# Mutating an antibody against a winged helix-turn-helix protein

The target was a winged helix-turn-helix domain-containing protein from Bacillota, possibly a single domain of it.

Target sequence: MKFAIRDEMIHLPLKQFELVFELAKHPEQIFSREQLIEKIWGMDYDGFDRTVDVHIKRIRENLGHLPGFKVVTVRGLGYKVEVE

Starting antibody Fv, numbered sequentially along each chain: VH: EVQLQQSGPELVKPGASVKISCKASGYTFTKYAMNWVKQSPEKSLEWIGEMIPLVGKVTYNQNFKAKATLTVDQSSSTAYMQLKSLTSEDSAVYYCARLNLYSTEDDDYGMDVWGTGTTVTVSS VL: DIQMTQSPASLSASVGATVTITCRTSENIDNELAWYQQRQGKSPQLLVYAASKLADGVPSRFSGSGSGTQYSLKINSLQSEDVARYYCQHTLSRPITFGGGTQLEIK

A model of the two together, with the target as the first chain:
Amino acid sequence: MKFAIRDEMIHLPLKQFELVFELAKHPEQIFSREQLIEKIWGMDYDGFDRTVDVHIKRIRENLGHLPGFKVVTVRGLGYKVEVE
Amino acid sequence: EVQLQQSGPELVKPGASVKISCKASGYTFTKYAMNWVKQSPEKSLEWIGEMIPLVGKVTYNQNFKAKATLTVDQSSSTAYMQLKSLTSEDSAVYYCARLNLYSTEDDDYGMDVWGTGTTVTVSS
Amino acid sequence: DIQMTQSPASLSASVGATVTITCRTSENIDNELAWYQQRQGKSPQLLVYAASKLADGVPSRFSGSGSGTQYSLKINSLQSEDVARYYCQHTLSRPITFGGGTQLEIK
Repeated sequence: MKFAIRDEMIHLPLKQFELVFELAKHPEQIFSREQLIEKIWGMDYDGFDRTVDVHIKRIRENLGHLPGFKVVTVRGLGYKVEVE
Repeated sequence: EVQLQQSGPELVKPGASVKISCKASGYTFTKYAMNWVKQSPEKSLEWIGEMIPLVGKVTYNQNFKAKATLTVDQSSSTAYMQLKSLTSEDSAVYYCARLNLYSTEDDDYGMDVWGTGTTVTVSS
Repeated sequence: DIQMTQSPASLSASVGATVTITCRTSENIDNELAWYQQRQGKSPQLLVYAASKLADGVPSRFSGSGSGTQYSLKINSLQSEDVARYYCQHTLSRPITFGGGTQLEIK
């Protein structure tokens, strides 16, 4: 999946793109792992809770250093994005 | 300057309760989780639990679930720990310590600021 | 619960020496390890986080290293003000646990 963030062309696998896009719809909103699983993998997903964590790690690796765009871990609560 | 100021020493009788305060200053209170730690007379450290003031979420060490209650007053940037049904084994120094809630890496930052400590002495 | 085995329990060394304190964990903690210094009568102070990153204001003679289940705190050029009790701690999961501590003395 190709798209642009901050004038950079980004290539992400489909699930990583869906995850980043969902977070970016509402910058600063904290999404729990359960919310992200439900939205991206569906309500009947029966995989491991840490699926989101693995995908976030891969997103950070693929996005690298992007000024003004951060995927933020909120310890004990979930994830959000910050945009400047 | 970042500070965690704890309430003063407590001398109490067995069976009593105490409520320890931890007043935060010099930082945005909701950007950190507040942790509580017991230091025994033998100097061992035990984690009691964690309060996330942003949403009021509490996580307890199973060993302290029946002993401790963690609360917070966001408007005064103050965390509280109540200890109930005190025995001589509860005599210890109790610390609050903050932990950064946010990270853009997969690393924790450690407990970078600790409170002044509150000595609780349970008399016989 | 993740067990933290710290060694030695006590150690004595001369000013100027290099000392090493170790912390072994019962499972991989992915470098989510911190070291604390507690001087007598004082609150603990953070020395190292993320296994190897120095906290602000900590002298460069302190260093952390390790990975997986084995971690170390090293103090080069030991100073008299380094007399303290040292603890390791993980932050990977809850409950958070601490090592048993190491008492450092000057001989």

Every structure and binding outcome described here was predicted by computation, not measured.

## Round 1: heavy Ser103Thr

Heavy Ser103, in CDR-H3, used its backbone to hydrogen-bond with target Arg60 and the backbone of target Thr73. My reading of the prediction was that Ser103Thr left binding about unchanged, so the starting design remained the incumbent, the best design so far.

Threonine kept those bonds and added packing against Thr73. Backbone bonds need no particular side chain, which probably explains the tolerance.

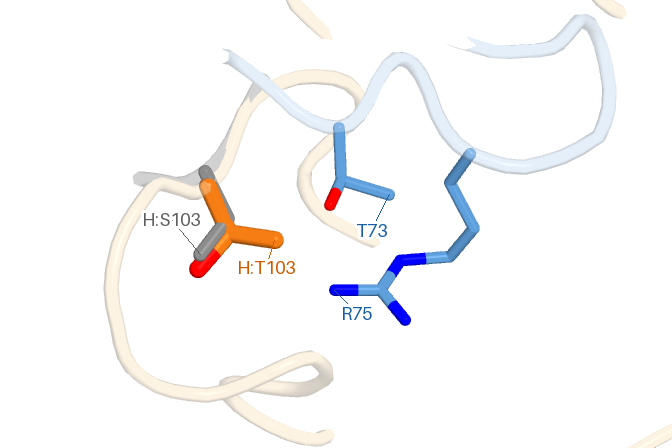
Heavy Ser103Thr beside target Thr73 and Arg75, with the old side chain gray, the new one orange and target residues blue. The close-ups each come from a single predicted structure, whose polar contacts are dashed; the text follows the consensus of the predictions, so the two can differ.

## Round 2: heavy Leu99Val

Heavy Leu99, in CDR-H3, had no lasting contact with the target. As I saw it, Leu99Val was a gain for predicted binding, and it entered the incumbent.

Valine packed against target Arg75, a loop residue. Heavy Glu50 also gained packing and a salt bridge with that arginine. The shorter side chain may have let Arg75 settle within reach of the glutamate.

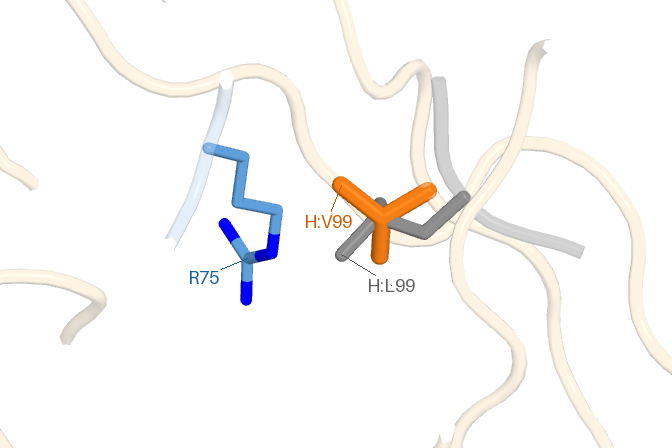
Heavy Leu99Val with target Arg75.

## Round 3: light Thr91Ser/Leu92Tyr

Neither light Thr91 nor light Leu92, both in CDR-L3, touched the target consistently. Swapped into the incumbent, Thr91Ser/Leu92Tyr boosted predicted binding, and both mutations were carried forward.

Ser91 still made no regular contact, but Tyr92 packed against target Arg50 and hydrogen-bonded to it through its own backbone. Light Glu32 gained a salt bridge with Arg50 too. Aromatic rings pack well against arginine, so tyrosine was a plausible contributor, but neither mutation was tested alone.

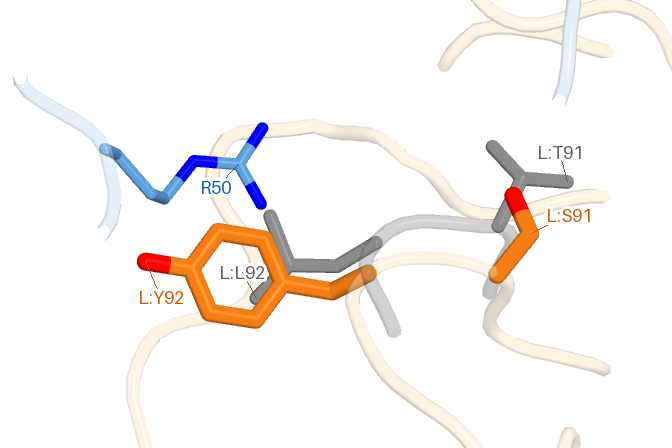
Light Thr91Ser/Leu92Tyr with target Arg50.

## Round 4: heavy Ile52Met

Heavy Ile52, in CDR-H2, rested against target Gly76 and Leu77. The prediction suggested that Ile52Met weakened binding severely, and isoleucine stayed.

The variant could not be placed reliably on the target, leaving no contacts to interpret. Methionine is also hydrophobic, but its longer, unbranched chain may have fitted this spot poorly.

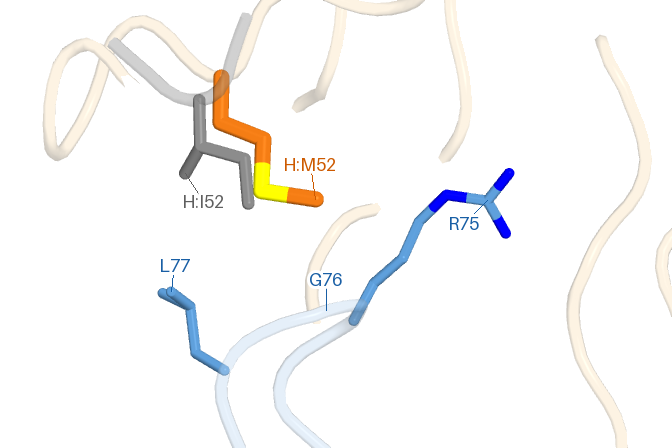
Heavy Ile52Met with target Arg75, Gly76 and Leu77.

## Round 5: heavy Asn100Arg

Heavy Asn100, in CDR-H3, only grazed target Arg75. To my eye, Asn100Arg was a gain for modelled binding, and it joined the incumbent.

Arginine made the same marginal contact, so the contacts did not explain the improvement. An effect on the shape of CDR-H3 was possible but unproven.

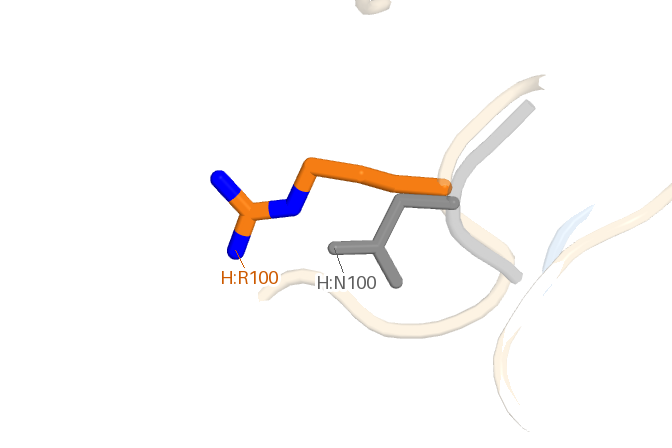
Heavy Asn100Arg, with no target residue near enough to draw.

## Round 6: heavy Asp108Ser

Heavy Asp108, in CDR-H3, formed a salt bridge with target Arg75. Placed in the incumbent, Asp108Ser did little to predicted binding and was not adopted.

Serine lost the bridge and made no dependable contact in its place. The bridge therefore seemed dispensable, perhaps because heavy Glu50 already paired with Arg75.

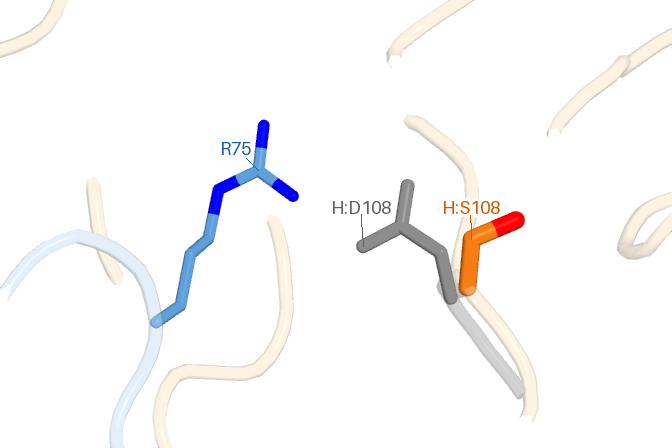
Heavy Asp108Ser with target Arg75.

## Round 7: heavy Ser103Phe

The backbone of heavy Ser103 held target Arg60, in a helix, and Thr73, in a strand. I took the prediction to mean that Ser103Phe weakened binding greatly, and serine was retained.

Phenylalanine preserved the backbone bonds and packed against Thr73, much as threonine had, so the contacts did not account for the loss. The rigid ring may have been awkward to accommodate.

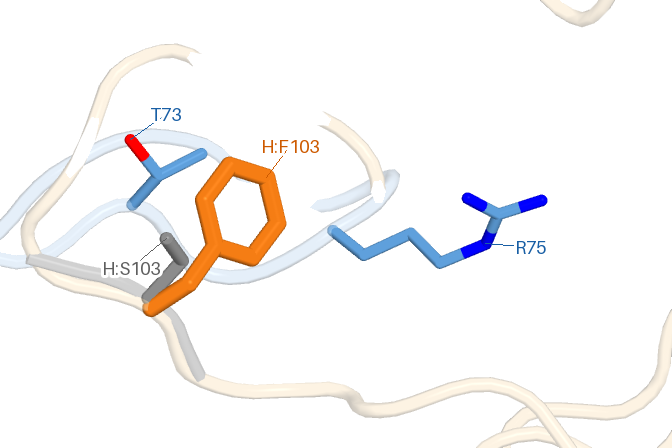
Heavy Ser103Phe with target Thr73 and Arg75.

## Round 8: heavy Ser103Arg

Heavy Ser103, with its backbone bonds to target Arg60 and Thr73, was next changed to arginine. In my view, Ser103Arg was a non-event for predicted binding, and the incumbent stood.

Arginine also kept the bonds and packed against Thr73. Size alone was thus unlikely to explain the phenylalanine result; a flexible chain may bend away where a ring cannot.

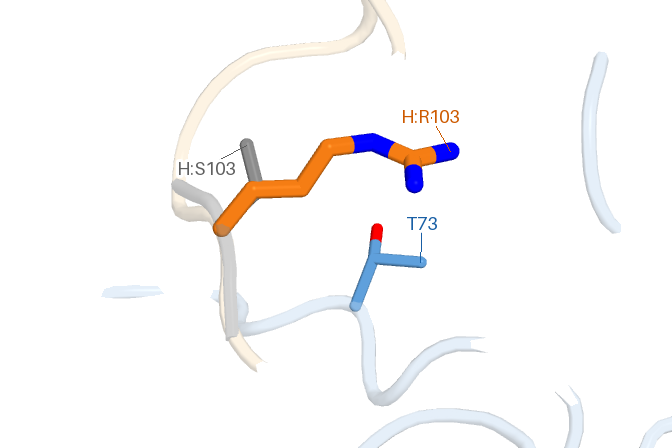
Heavy Ser103Arg with target Thr73.

## Round 9: heavy Tyr102Asp

Heavy Tyr102, in CDR-H3, lay across the target's strand residues Val72, Val74 and Lys80. Introduced into the incumbent, Tyr102Asp sharply impaired predicted binding and was dropped.

Aspartate still touched Val72 and gained a salt bridge with Lys80, but it lost Val74 and sat near the like charge of target Glu82. The bridge apparently could not make up for that repulsion and the loss of a broad ring over hydrophobic residues.

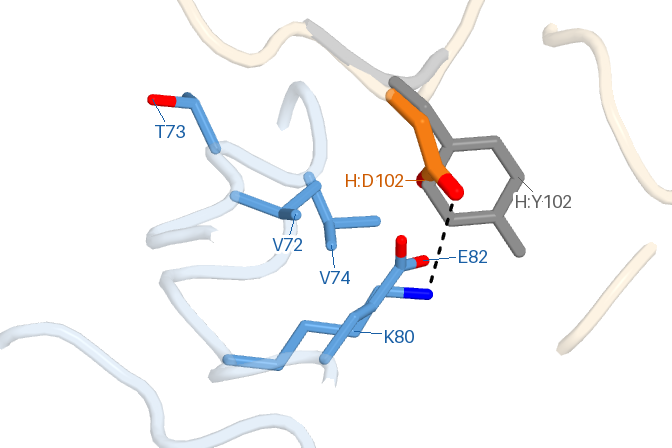
Heavy Tyr102Asp with target Val72, Thr73, Val74, Lys80 and Glu82.

## Round 10: heavy Ala33Ser/Ile52Gly

Heavy Ala33, in CDR-H1, brushed target Arg75, while heavy Ile52 packed against target Gly76 and Leu77. My reading was that Ala33Ser/Ile52Gly greatly weakened predicted binding, and neither mutation was kept.

No trustworthy bound arrangement emerged. Glycine removed the side chain that had covered Gly76 and Leu77, a plausible cause, though its effect could not be separated from that of Ala33Ser.

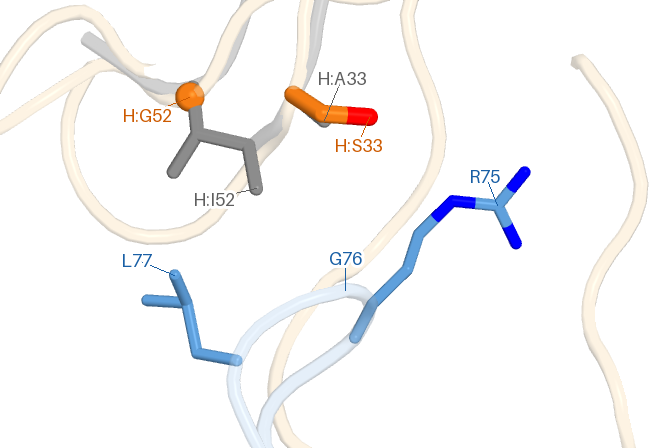
Heavy Ala33Ser/Ile52Gly laid onto the incumbent's pose, with target Arg75, Gly76 and Leu77.

## Round 11: heavy Val99Ser

Heavy Val99 had packed against target Arg75 since round 2. As I saw it, Val99Ser was a large loss for predicted binding, so valine stayed.

Serine did not hold the contact, and heavy Glu50 lost its packing and salt bridge with Arg75. A new bond from the backbone of heavy Asp107 to Arg75 did not compensate, nor did relief of a like-charge approach between light Arg94 and Arg75. With leucine also inferior, the position seemed to need a compact hydrophobic group to seat the arginine.

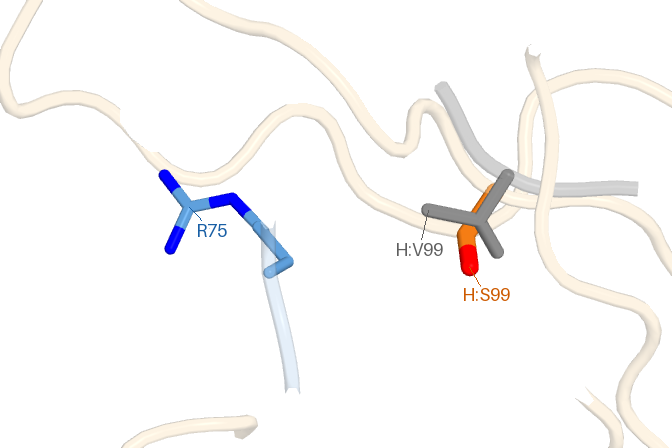
Heavy Val99Ser with target Arg75.

## Round 12: heavy Leu101Ala

Heavy Leu101, in CDR-H3, packed against target Val74 and Arg75 and shared a backbone-to-backbone hydrogen bond with Arg75. Swapped into the incumbent, Leu101Ala badly impaired modelled binding and was set aside.

The backbone bond survived, but the packing vanished, and heavy Ile52 lost touch with target Gly76. Leucine probably both filled space and supported neighboring contacts.

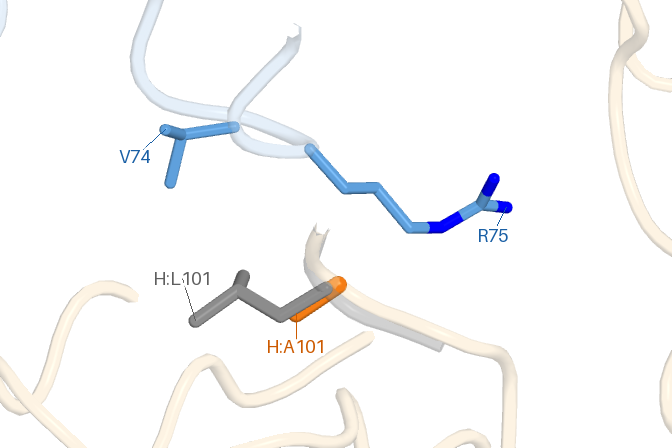
Heavy Leu101Ala with target Val74 and Arg75.

## Round 13: heavy Ile52Leu

Heavy Ile52, which covered target Gly76 and Leu77, was exchanged for its isomer. The prediction suggested that Ile52Leu left binding about the same, and the incumbent kept isoleucine.

Leucine reached both target residues. A branched hydrophobic side chain of the same size was apparently an adequate substitute.

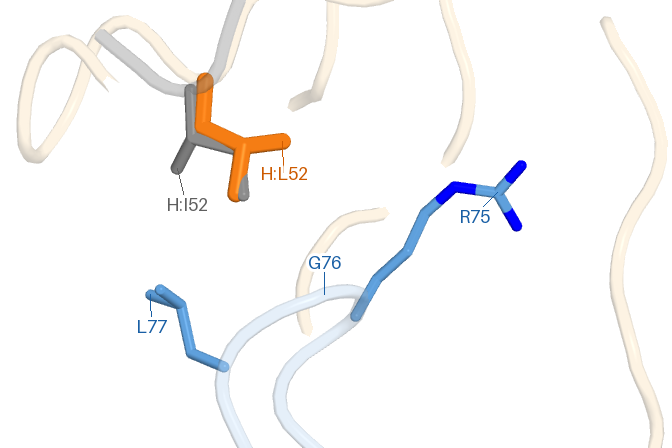
Heavy Ile52Leu with target Arg75, Gly76 and Leu77.

## Round 14: heavy Ile52Val

Heavy Ile52, packed against target Gly76 and Leu77, was then shortened by one carbon. To my eye, Ile52Val was a loss for predicted binding, though milder than Ile52Met, and it was not kept.

Valine held Leu77 but no longer reached Gly76. Together with the leucine and methionine results, this suggested that both reach and branching mattered.

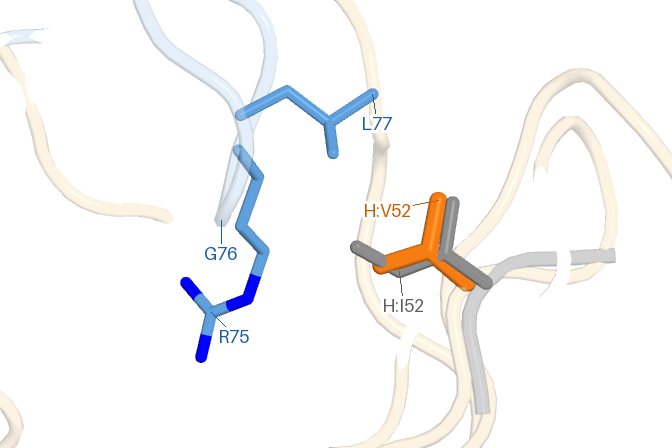
Heavy Ile52Val with target Arg75, Gly76 and Leu77.

## Round 15: heavy Ile52Asp/Tyr102Leu

Heavy Ile52 touched target Gly76 and Leu77, and heavy Tyr102 touched target Val72, Val74 and Lys80. Placed in the incumbent, Ile52Asp/Tyr102Leu severely impaired predicted binding, and both mutations were discarded.

The complex could not be modelled with confidence. Aspartate put a charge at a nonpolar contact, and leucine removed an aromatic ring. Either could have hurt, so the round did not show whether Leu102 alone was tolerable.

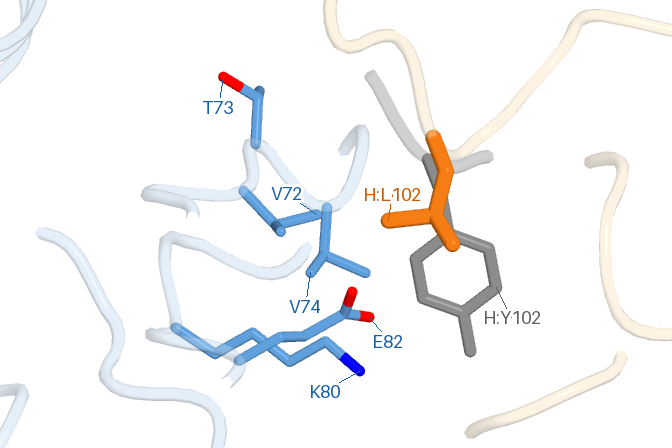
Heavy Tyr102Leu laid onto the incumbent's pose, with target Val72, Thr73, Val74, Lys80 and Glu82.

## Round 16: heavy Tyr109Phe

Heavy Tyr109, in CDR-H3, made only glancing contact with target Arg75. I took Tyr109Phe to leave predicted binding essentially unchanged, and tyrosine remained.

Phenylalanine skimmed Arg75 in the same way, suggesting that the hydroxyl contributed little to the interface.

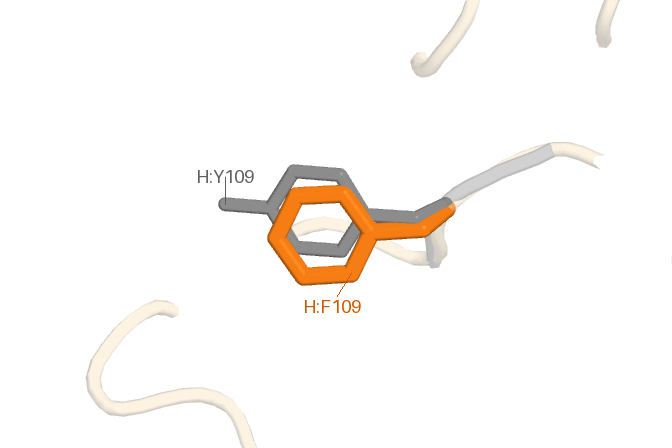
Heavy Tyr109Phe, with no target residue near enough to draw.

## Round 17: heavy Leu101Trp

Heavy Leu101 sat against target Val74 and Arg75, backbone-bonded to the latter. In my view, Leu101Trp was a large loss for predicted binding, and leucine was retained.

No convincing docked structure resulted. Tryptophan was probably too bulky where alanine had been too small, implying a closely fitted space.

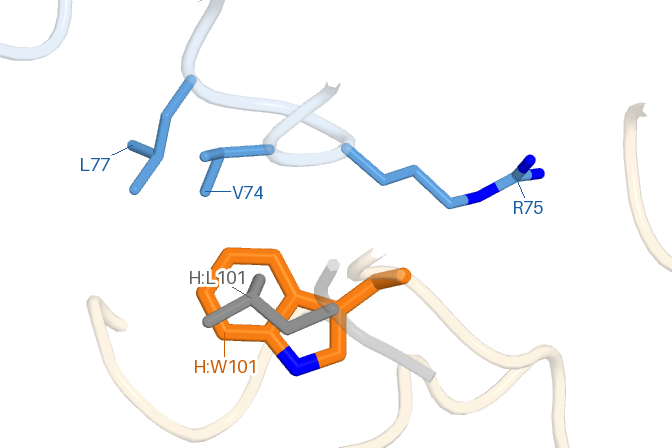
Heavy Leu101Trp with target Val74, Arg75 and Leu77.

## Round 18: heavy Ser103Asp/light Ser93Asp

Heavy Ser103 made its backbone bonds to target Arg60 and Thr73, while light Ser93, in CDR-L3, had no stable target contact. Introduced together, Ser103Asp/Ser93Asp greatly impaired predicted binding, and neither was adopted.

Heavy Asp103 kept the bonds, and light Asp93 found no partner. Heavy Thr104 gained packing against target Val72 and heavy Asp106 against target Arg60, while heavy Glu105 lost its backbone bond to Arg60. Added negative charge may have shifted the already acidic CDR-H3, but the loss could not be assigned to either mutation.

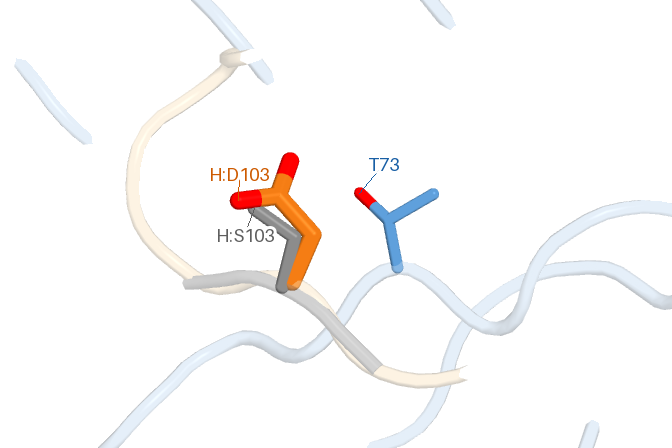
Heavy Ser103Asp with target Thr73.

## The final design

The best design combined heavy Leu99Val/Asn100Arg with light Thr91Ser/Leu92Tyr. It was predicted to bind far better than the starting antibody, although its modelled interface was only moderately confident.

Final sequence: VH: EVQLQQSGPELVKPGASVKISCKASGYTFTKYAMNWVKQSPEKSLEWIGEMIPLVGKVTYNQNFKAKATLTVDQSSSTAYMQLKSLTSEDSAVYYCARVRLYSTEDDDYGMDVWGTGTTVTVSS VL: DIQMTQSPASLSASVGATVTITCRTSENIDNELAWYQQRQGKSPQLLVYAASKLADGVPSRFSGSGSGTQYSLKINSLQSEDVARYYCQHSYSRPITFGGGTQLEIK

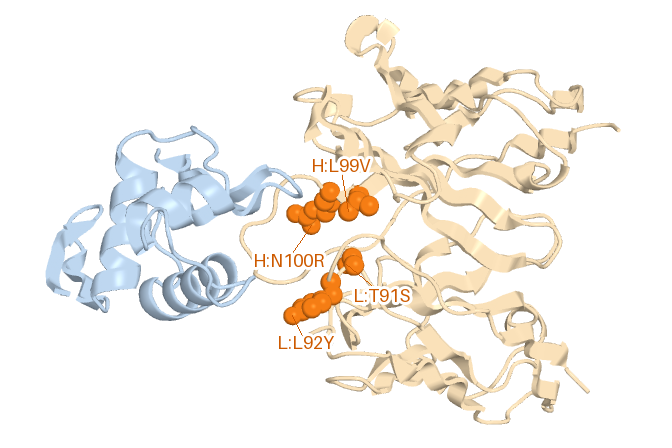
The final complex, with the target pale blue, the antibody pale orange and side chains that differ from the start as orange spheres.

## What this target wants from a binder

The predictions favored closely fitted hydrophobic packing along target Val72 to Leu77. That meant leucine at heavy 101 against Val74 and Arg75, tyrosine at heavy 102 over Val72, Val74 and Lys80, and isoleucine or leucine at heavy 52 against Gly76 and Leu77.

Target Arg75 was best served by valine at heavy 99 alongside a salt bridge from heavy Glu50, while the bridge from heavy Asp108 appeared optional. Target Arg50 offered another foothold, engaged by light Tyr92 and Glu32 in designs that also carried light Ser91. Arginine was favored at heavy 100 for reasons the contacts did not reveal.

Heavy 103 gripped target Arg60 and Thr73 through its backbone and accepted serine, threonine or arginine. Heavy Thr104, Glu105 and Asp106 also held Arg60, but were never varied.

The predictions argued against phenylalanine at heavy 103, alanine or tryptophan at heavy 101, methionine or valine at heavy 52, and serine at heavy 99. They also disfavored trading the ring at heavy 102 for an acid near target Glu82, even when that created a salt bridge.